# A minibinder against a cellobiose-specific IIA component

The starting design is an 83-residue minibinder that rests its third and fourth helices on a mostly helical face of its target, the cellobiose-specific IIA component of the Propionibacterium PTS system.

Target sequence: MPPSSTVWLMDDGRSGAPAGASSQPDNPTSELSTFSFRIIALAGEAHSLAVQSIRASQHSDFAEAGTLLERAEARLTDCHEVQTEALTAHARGEQLPVDILLIHAQDHLSMASTMIEDAQVFLDIYRRLATSPANPIPLEE

Starting binder sequence: MSEIERRMEKLIEALRRLFKNGDDEDLEEVAERVDEFAEVAREEGKSDIADSAKFIYDKIRSKPGDDRKDYIEALIIFLELVV

Modelled complex:
């Protein structure tokens, strides 16, 4: 009997909203939100694509699973580009709170990276099960 | 001091030499130290840190001379914040 599909709780209890944010658009807090938002959005897309890849693997749609995984990896690469952009801006002397950016974004990046690694393993497993000469177990639709 | 902290320190030392001198031998040393750091980070279940460090190193490697200095500093900052 396959394990039940259960959506885990989302951890959104972080406190880090800057106090006294200015209404002016050149506030460093506004620029941090832009980098953090971009990383979180890209990581979420990467995670979703990796999950879809696992589902495609379960249904023996291995070409689709591979395409979805490639797209997930591209989104994770985009996360790294944004992270590097934030770090180089800080190195050039821009007023960015790099530690806050890394804390906020690192959890999402870690989740997406782990899911992509797992999706690769599941692709390999399901591909081998589908080609096994013993009694392969058909997936239910 | 943990193993990942020891590898971070060796990598940062190599990065500082590359920043100062900029020659190919220093770049090769940084490549080796990045690989060693990434291996330890993955063994500790921190593959995202290993991937980020390697990504920034690839930016360093792709830039000649003084153009790489911002990326060298970016990698040092990253390591000091996440380790």
């Amino acid at each position: 009997m396959p394990p039940s599909s259960t959506v885990w709780l989302m951890d959104d209890g972080r406190s880090g909203a800057p106090a006294g944010a200015s209404s002016q658009p050149d506030n460093p807090t506004s620029e941090l939100s832009t980098f953090s938002f971009r990383i979180i959005a890209l990581a979420g897309e990467a995670h979703s694509l990796a999950v879809q890849s696992i589902r495609a693997s379960q249904h023996s749609d291995f070409a689709e699973a591979g395409t979805l995984l490639e797209r997930a990896e591209a989104r994770l690469t985009d996360c790294h580009e944004v992270q590097t952009e934030a770090l180089t801006a800080h190195a050039r002397g821009e007023q960015l709170p790099v530690d806050i950016l890394l804390i906020h974004a690192q959890d999402h990046l870690s989740m997406a990276s782990t899911m992509i690694e797992d999706a690769q393993v599941f692709l390999d497993i399901y591909r081998r099960l589908a080609t096994s000469p013993a009694n392969p177990i058909p997936l239910e639709e | 001091m943990s193993e990942i902290e020891r590898r971070m320190e060796k990598l940062i030392e190599a990065l500082r030499r590359l920043f100062k001198n900029g020659d190919d031998e220093d770049l090769e040393e940084v490549a080796e130290r990045v690989d060693e750091f990434a291996e330890v980070a993955r063994e500790e279940g921190k593959s995202d840190i290993a991937d980020s460090a390697k990504f920034i190193y690839d930016k360093i490697r792709s830039k000649p001379g003084d153009d790489r200095k911002d990326y060298i500093e970016a990698l040092i900052i990253f390591l000091e914040l996440v380790v």

On binder helix 3, Ser52 hydrogen-bonds to target Gln83, Phe55 lies against target His80 and Glu81, and Lys59 forms a salt bridge with that glutamate. On helix 4, Ala74, Ile77 and Phe78 gather around target Leu87, while Asp70 pairs with target Arg92. All structures and outcomes here are computed rather than measured, with each substitution's effect inferred from a predicted complex.

## Helix 4 and the neighboring face of helix 3

E73K is expected to help. Binder residue 73 touches target Ala91 as either glutamate or lysine, so the contacts do not explain the gain, though the reversed charge may suit the wider surroundings. This mutant becomes the parent, the best design so far and the base for further substitutions.

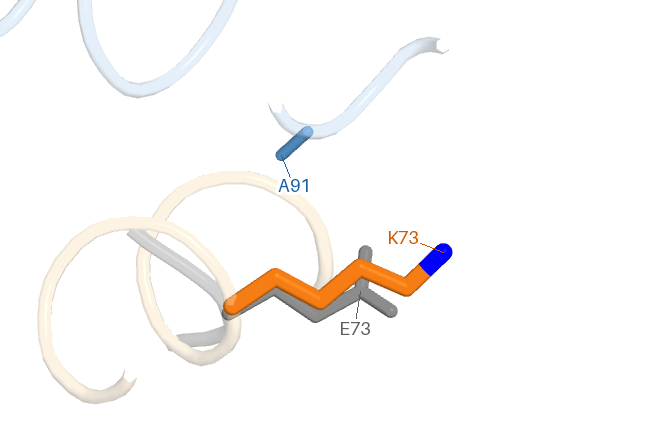
E73K beside target Ala91, with the old side chain gray, the new one orange and the target blue. Here and below, any dashes link polar atoms that lie close in one sampled model; the discussion ignores those that don't recur across predictions.

F55M+Y71A is expected to hurt badly. In the parent, Phe55 covers target His80 and Glu81, and Tyr71 covers target Thr84 and Thr88. The mutant has no reliable placement on the target. Trading two broad rings for a flexible chain and a methyl group probably costs too much packing, and the parent stays.

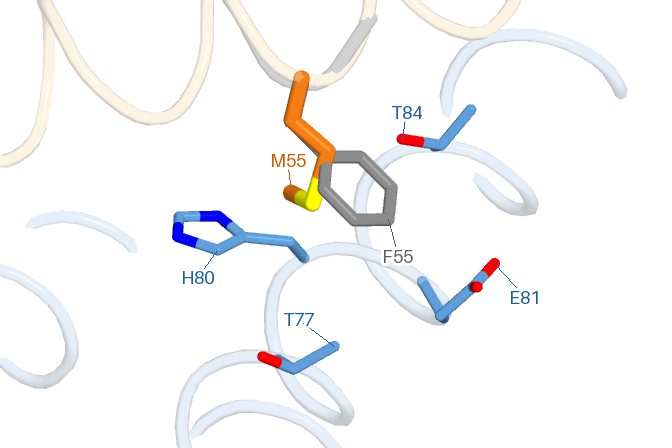
F55M laid onto the parent's pose, with target Thr77, His80, Glu81 and Thr84.

D48L+A74E+L81D should also hurt severely. Binder Asp48 gives up the group that hydrogen-bonds to target Gln106, and carboxylates arrive where binder Ala74 meets target Leu87 and Thr88 and where binder Leu81 meets target Leu102 and Ile103. Burying charge against hydrocarbon is costly, a plausible cause, although the mutant's position is too uncertain to check.

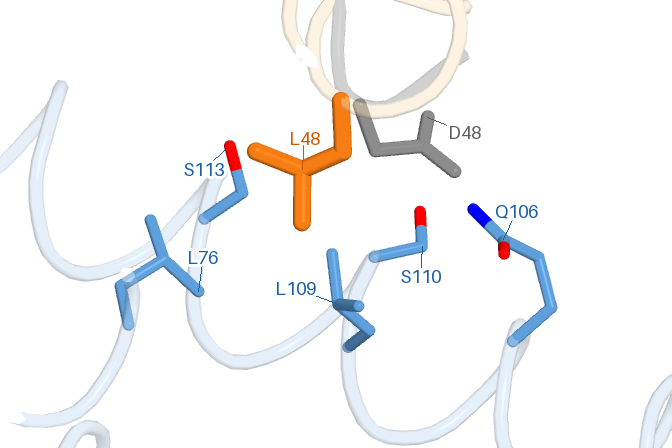
D48L laid onto the parent's pose, near target Gln106, Leu109 and Ser110.

Y71K is expected to make little difference, and the parent is kept. The lysine still touches target Thr84 but leaves Thr88 and sits near the like charge of target Arg92. Binder Asp67 gains a salt bridge to that arginine, while binder Ala74 and Leu81 lose touch with target Thr88 and Leu102, respectively. Gains and losses may cancel.

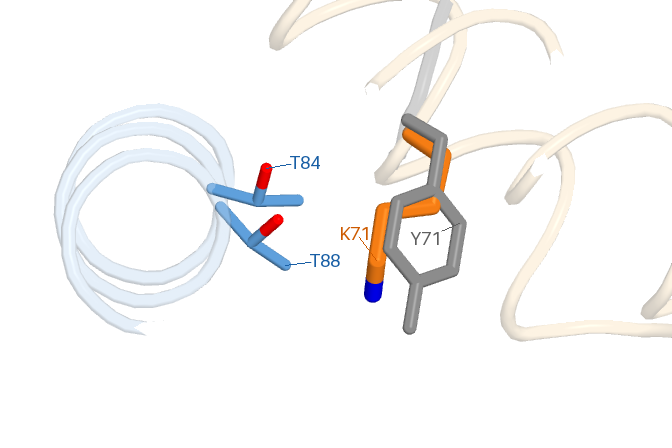
Y71K with target Thr84 and Thr88.

For F55Y+L81G, the expectation is that the pair hurts greatly. A hydroxyl joins the binder ring facing target His80 and Glu81, and the leucine that meets target Leu102 and Ile103 disappears. No dependable complex emerges. Glycine removes packing and tends to loosen helices, but the tyrosine could share the blame.

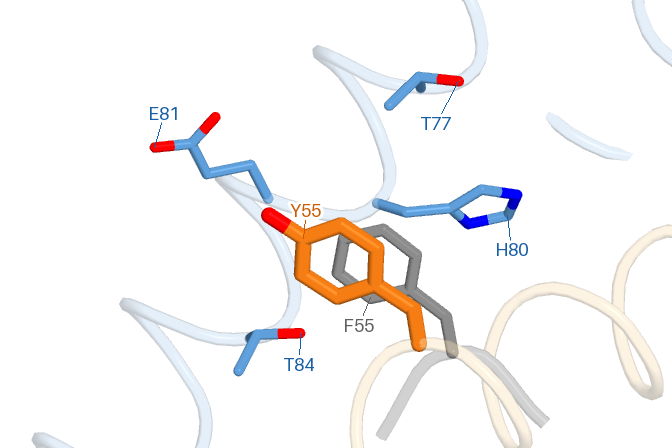
F55Y among target Thr77, His80, Glu81 and Thr84.

## Around target His80, Gln83 and Thr84

S52Q+F78Y is expected to help a great deal. The parent's Ser52 hydrogen-bonds to target His80 and Gln83. The longer glutamine packs against both and hydrogen-bonds to His80, its backbone and target Thr84. Binder Tyr78 keeps the old ring's contact with target Leu87, though not with Gln83.

Nearby, binder Asp51 gains contact with target His80 and binder Phe55 with target Thr84, while binder Leu81 leaves target Ile103. An amide that both donates and accepts hydrogen bonds seems well suited to this polar patch, but the two substitutions cannot be credited separately. Both pass into the new parent.

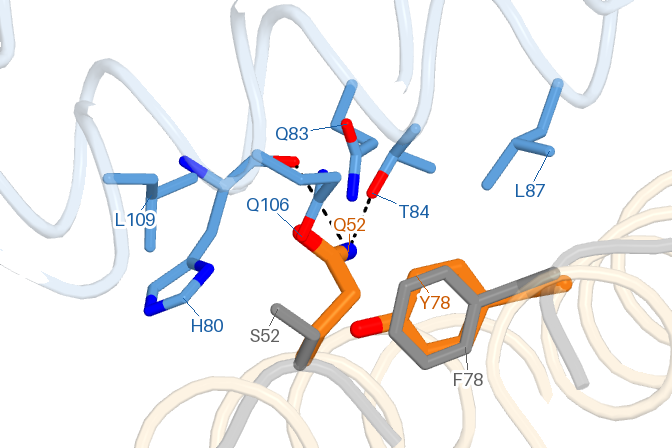
S52Q+F78Y with target His80, Gln83, Thr84 and Leu87.

K10R+Q52R+Y71K is predicted to hurt heavily and is set aside. Binder Lys10, on helix 1, has no lasting target contact, and Y71K alone is neutral in an earlier parent. Suspicion therefore falls on Arg52, whose bulk and charge may not fit among target His80, Gln83 and Thr84. No trustworthy arrangement is available to confirm this.

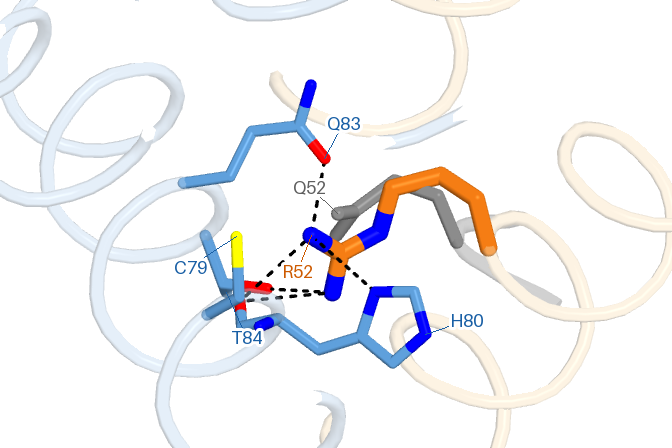
Q52R near target Cys79, His80, Gln83 and Thr84.

## Helix 1 and the edge at target Arg92

I12K+R16K+Y71K is expected to help, and all three substitutions are carried forward. Binder positions 12 and 16 make no consistent target contact before or after. Lys71 keeps the tyrosine's contacts with target Thr84 and Thr88, despite lying near positive Arg92. Binder Asp67 again gains a salt bridge to that arginine, and binder Ala74 loses target Thr88. The benefit could come from helix 1, from Lys71 in its new background, or from both.

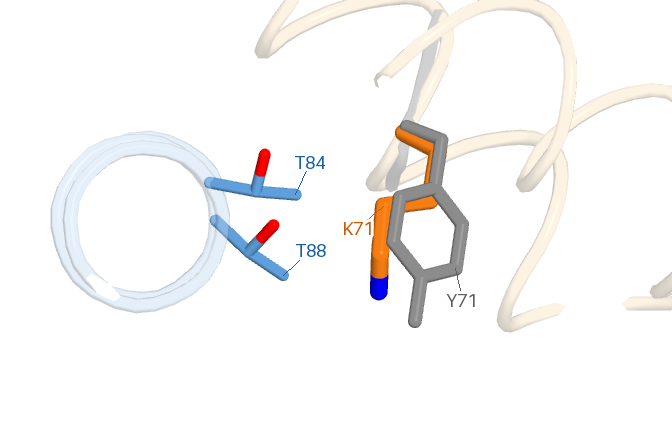
Y71K beside target Thr84 and Thr88.

On its own, D67A is expected to hurt. Alanine cannot keep the salt bridge to target Arg92, and binder Gln52 also loses a hydrogen bond that it makes to target Gln83 in this parent. Asp67 stays. Its charge probably earns its place, perhaps partly by offsetting binder Lys71 near the arginine.

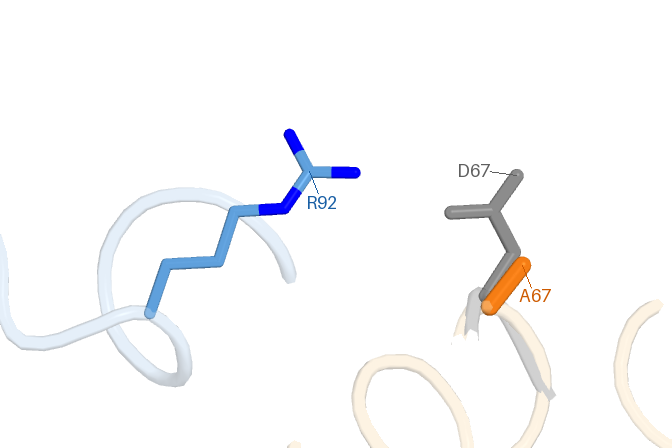
D67A with target Arg92.

## Binder position 52 and the rim of the interface

Q52R+D70E is expected to hurt sharply, and the binder finds no convincing placement. Arginine replaces the amide bonded to target His80, Gln83 and Thr84, while glutamate lengthens the side chain paired with target Arg92. Arg52 is again a suspect, but keeping the charge at binder position 70 does not guarantee keeping its salt bridge.

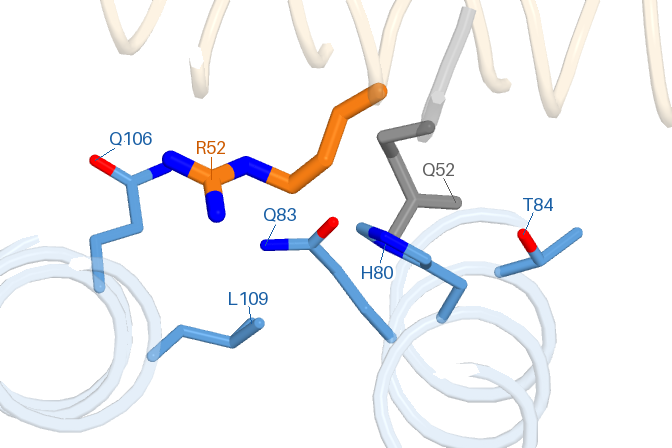
Q52R with target His80, Gln83, Thr84, Gln106 and Leu109.

Together, Q52K+I56L should hurt a great deal. Lys52 retains much of the glutamine's network but loses the hydrogen bond to the side chain of target His80, and Leu56 touches target Thr84 as isoleucine does. Binder Asp51, Phe55 and Lys71 lose contact with target His80, Thr84 and Thr88, respectively, and Asp51 approaches the like charge of target Glu117. The pair appears to disturb the fit well beyond its own positions.

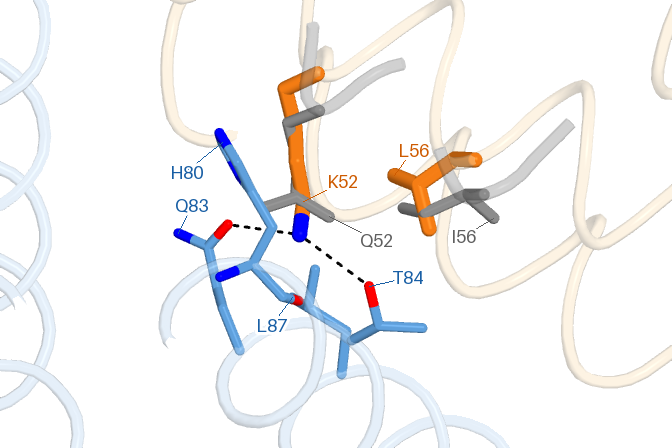
Q52K+I56L with target His80, Gln83, Thr84 and Leu87.

Q52H+A74N+I77L is likewise expected to hurt severely. Histidine puts a rigid ring in place of the binder's flexible amide, asparagine puts a larger polar group where alanine meets target Leu87, and leucine reshapes the side chain facing target His90 and Ala91. Any of these could matter, and the modelled complex is too uncertain to tell.

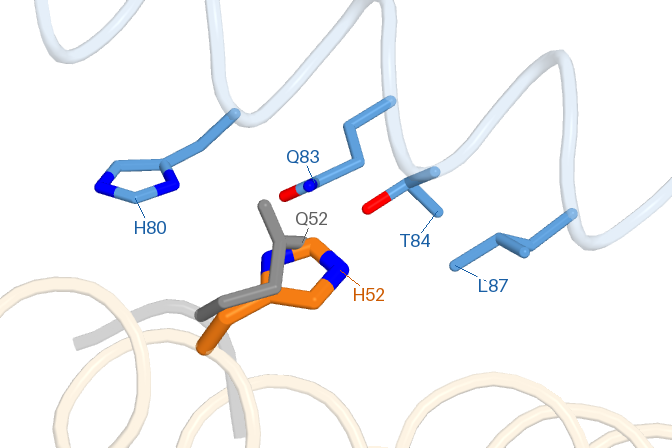
Q52H among target His80, Gln83, Thr84 and Leu87.

E80N should neither help nor hurt, and it is not adopted. Binder residue 80 lies on helix 4 but has no persistent target contact as glutamate or asparagine, which probably explains why its charge is dispensable.

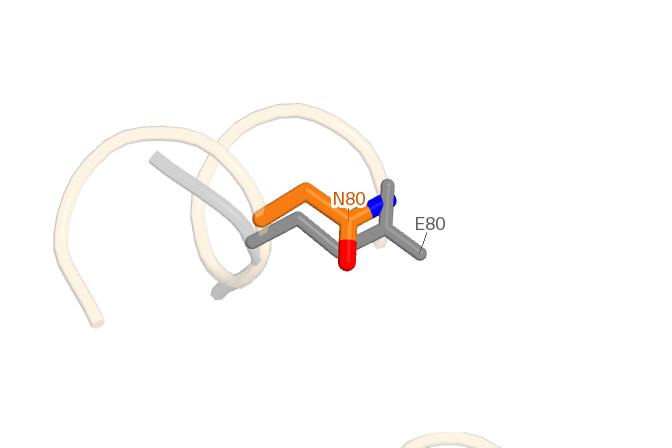
E80N, with no target residue close enough to draw.

Q52N+K59D is expected to hurt greatly, leaving the binder's placement unresolved. Asparagine keeps the amide but is one carbon shorter, so it may fall short of target His80, Gln83 and Thr84. Meanwhile, Asp59 puts a negative charge where the binder's lysine pairs with target Glu81. Lost reach and charge repulsion are both plausible causes.

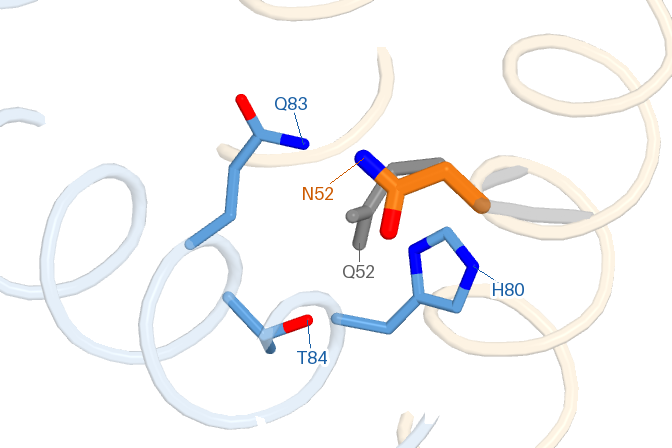
Q52N laid onto the parent's pose, with target His80, Gln83 and Thr84.

Little change is expected from F19Y. Neither ring at this helix 1 position engages the target steadily. Binder Lys73 gains a hydrogen bond to the backbone of target Ala91, but an extra modelled contact need not mean a better design, and the parent stands.

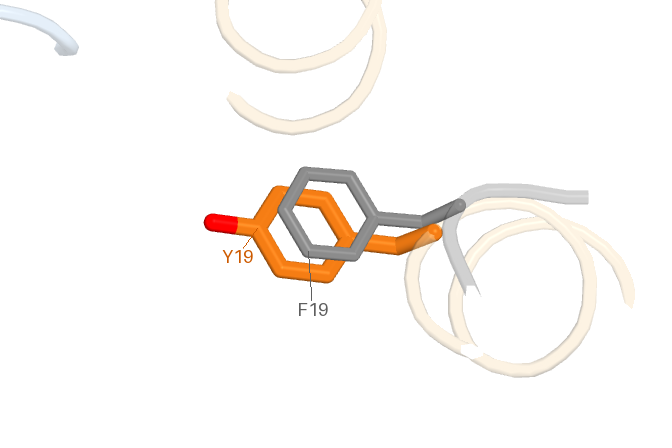
F19Y, with no target residue near enough to show.

## Packing along helices 3 and 4

D51N+V82D is predicted to hurt badly. Binder Asn51 rests on target His80 as aspartate does, and Asp82 hydrogen-bonds to target Gln106, which valine only grazes. These contacts do not account for the loss. One possibility is that the new carboxylate pays more to shed water than its hydrogen bond returns.

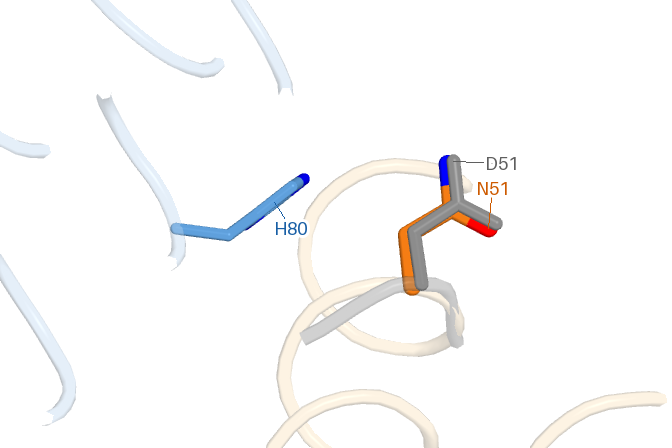
D51N beside target His80.

K71P+A74N+V82A is expected to hurt just as clearly, and by a large margin, with no credible docking. Proline may distort helix 4 where the binder's lysine lies on target Thr84 and Thr88, and Asn74 may crowd target Leu87. Ala82 trims a side chain that only brushes target Gln106. Their shares cannot be separated.

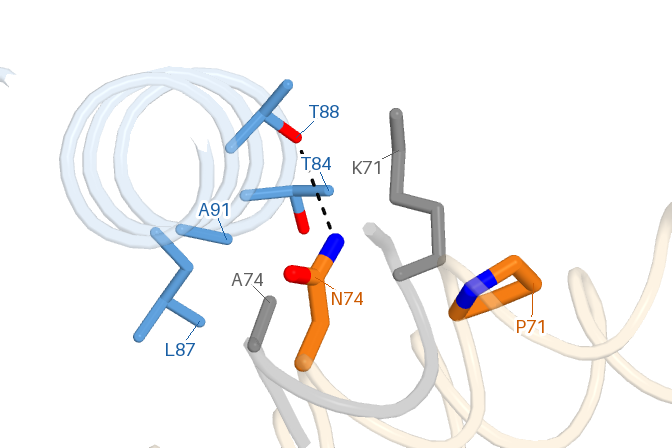
K71P+A74N with target Thr84, Leu87, Thr88 and Ala91.

F55Y+Y78R should hurt heavily. Binder Tyr55 keeps the ring's contacts and adds target Thr77, while Arg78 keeps target Leu87 but loses Gln83, which Tyr78 touches in this parent. Binder Gln52 loses its hydrogen bond to target Gln83, Lys59 its salt bridge to target Glu81, and Lys71 its contact with target Thr88. A charge against leucine or the added hydroxyl at position 55 could be unsettling the interface.

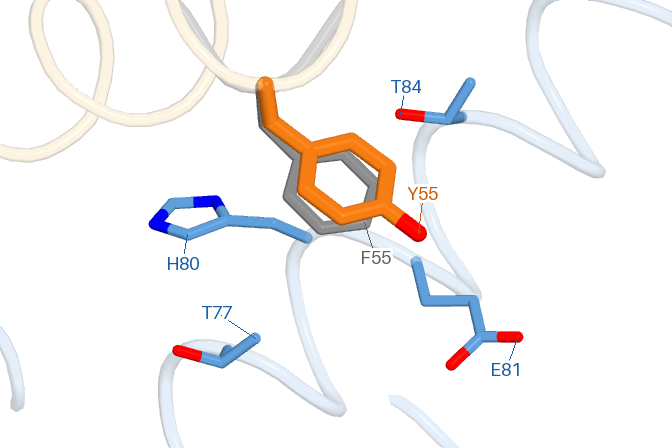
F55Y with target Thr77, His80, Glu81 and Thr84, the parent laid onto the mutant's pose.

## The interface as a whole

The best design carries I12K+R16K+S52Q+Y71K+E73K+F78Y, a set expected to help greatly relative to the start.

Final binder sequence: MSEIERRMEKLKEALKRLFKNGDDEDLEEVAERVDEFAEVAREEGKSDIADQAKFIYDKIRSKPGDDRKDKIKALIIYLELVV

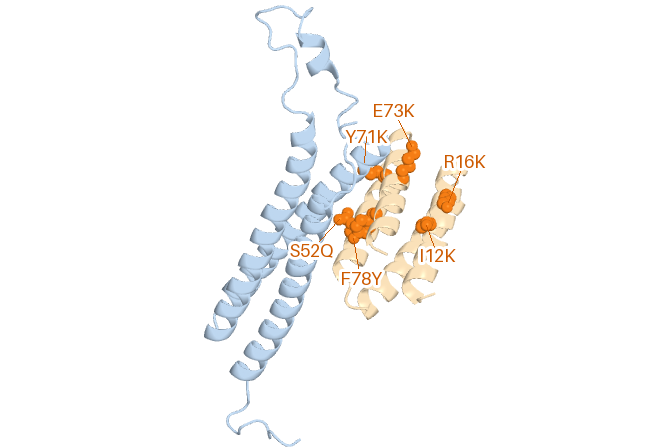
The final complex, with the target pale blue, the binder pale orange and side chains that differ from the start as orange spheres.

On helix 3, the predictions favor glutamine at binder position 52, hydrogen-bonding to target His80, Gln83 and Thr84, supported by Phe55 for packing and Lys59 opposite target Glu81. On helix 4, they favor small Ala74 and aromatic Tyr78 against target Leu87, hydrophobic Ile77 against target His90 and Ala91, and Leu81 against target Val98 and Ile103. Acidic binder residues 67 and 70 meet target Arg92. Single substitutions directly support Asp67 and Lys73, and show that position 71 accepts tyrosine or lysine. The other preferences rest on contacts and combined changes.

The predictions disfavor mutants with arginine, lysine, histidine or asparagine at binder position 52, methionine or tyrosine at 55, or proline within helix 4. They also disfavor larger polar residues at 74, glycine at 81, and charges at 78, 81 or 82. Each of these appears alongside other substitutions, so each is a reason for caution rather than an isolated cause.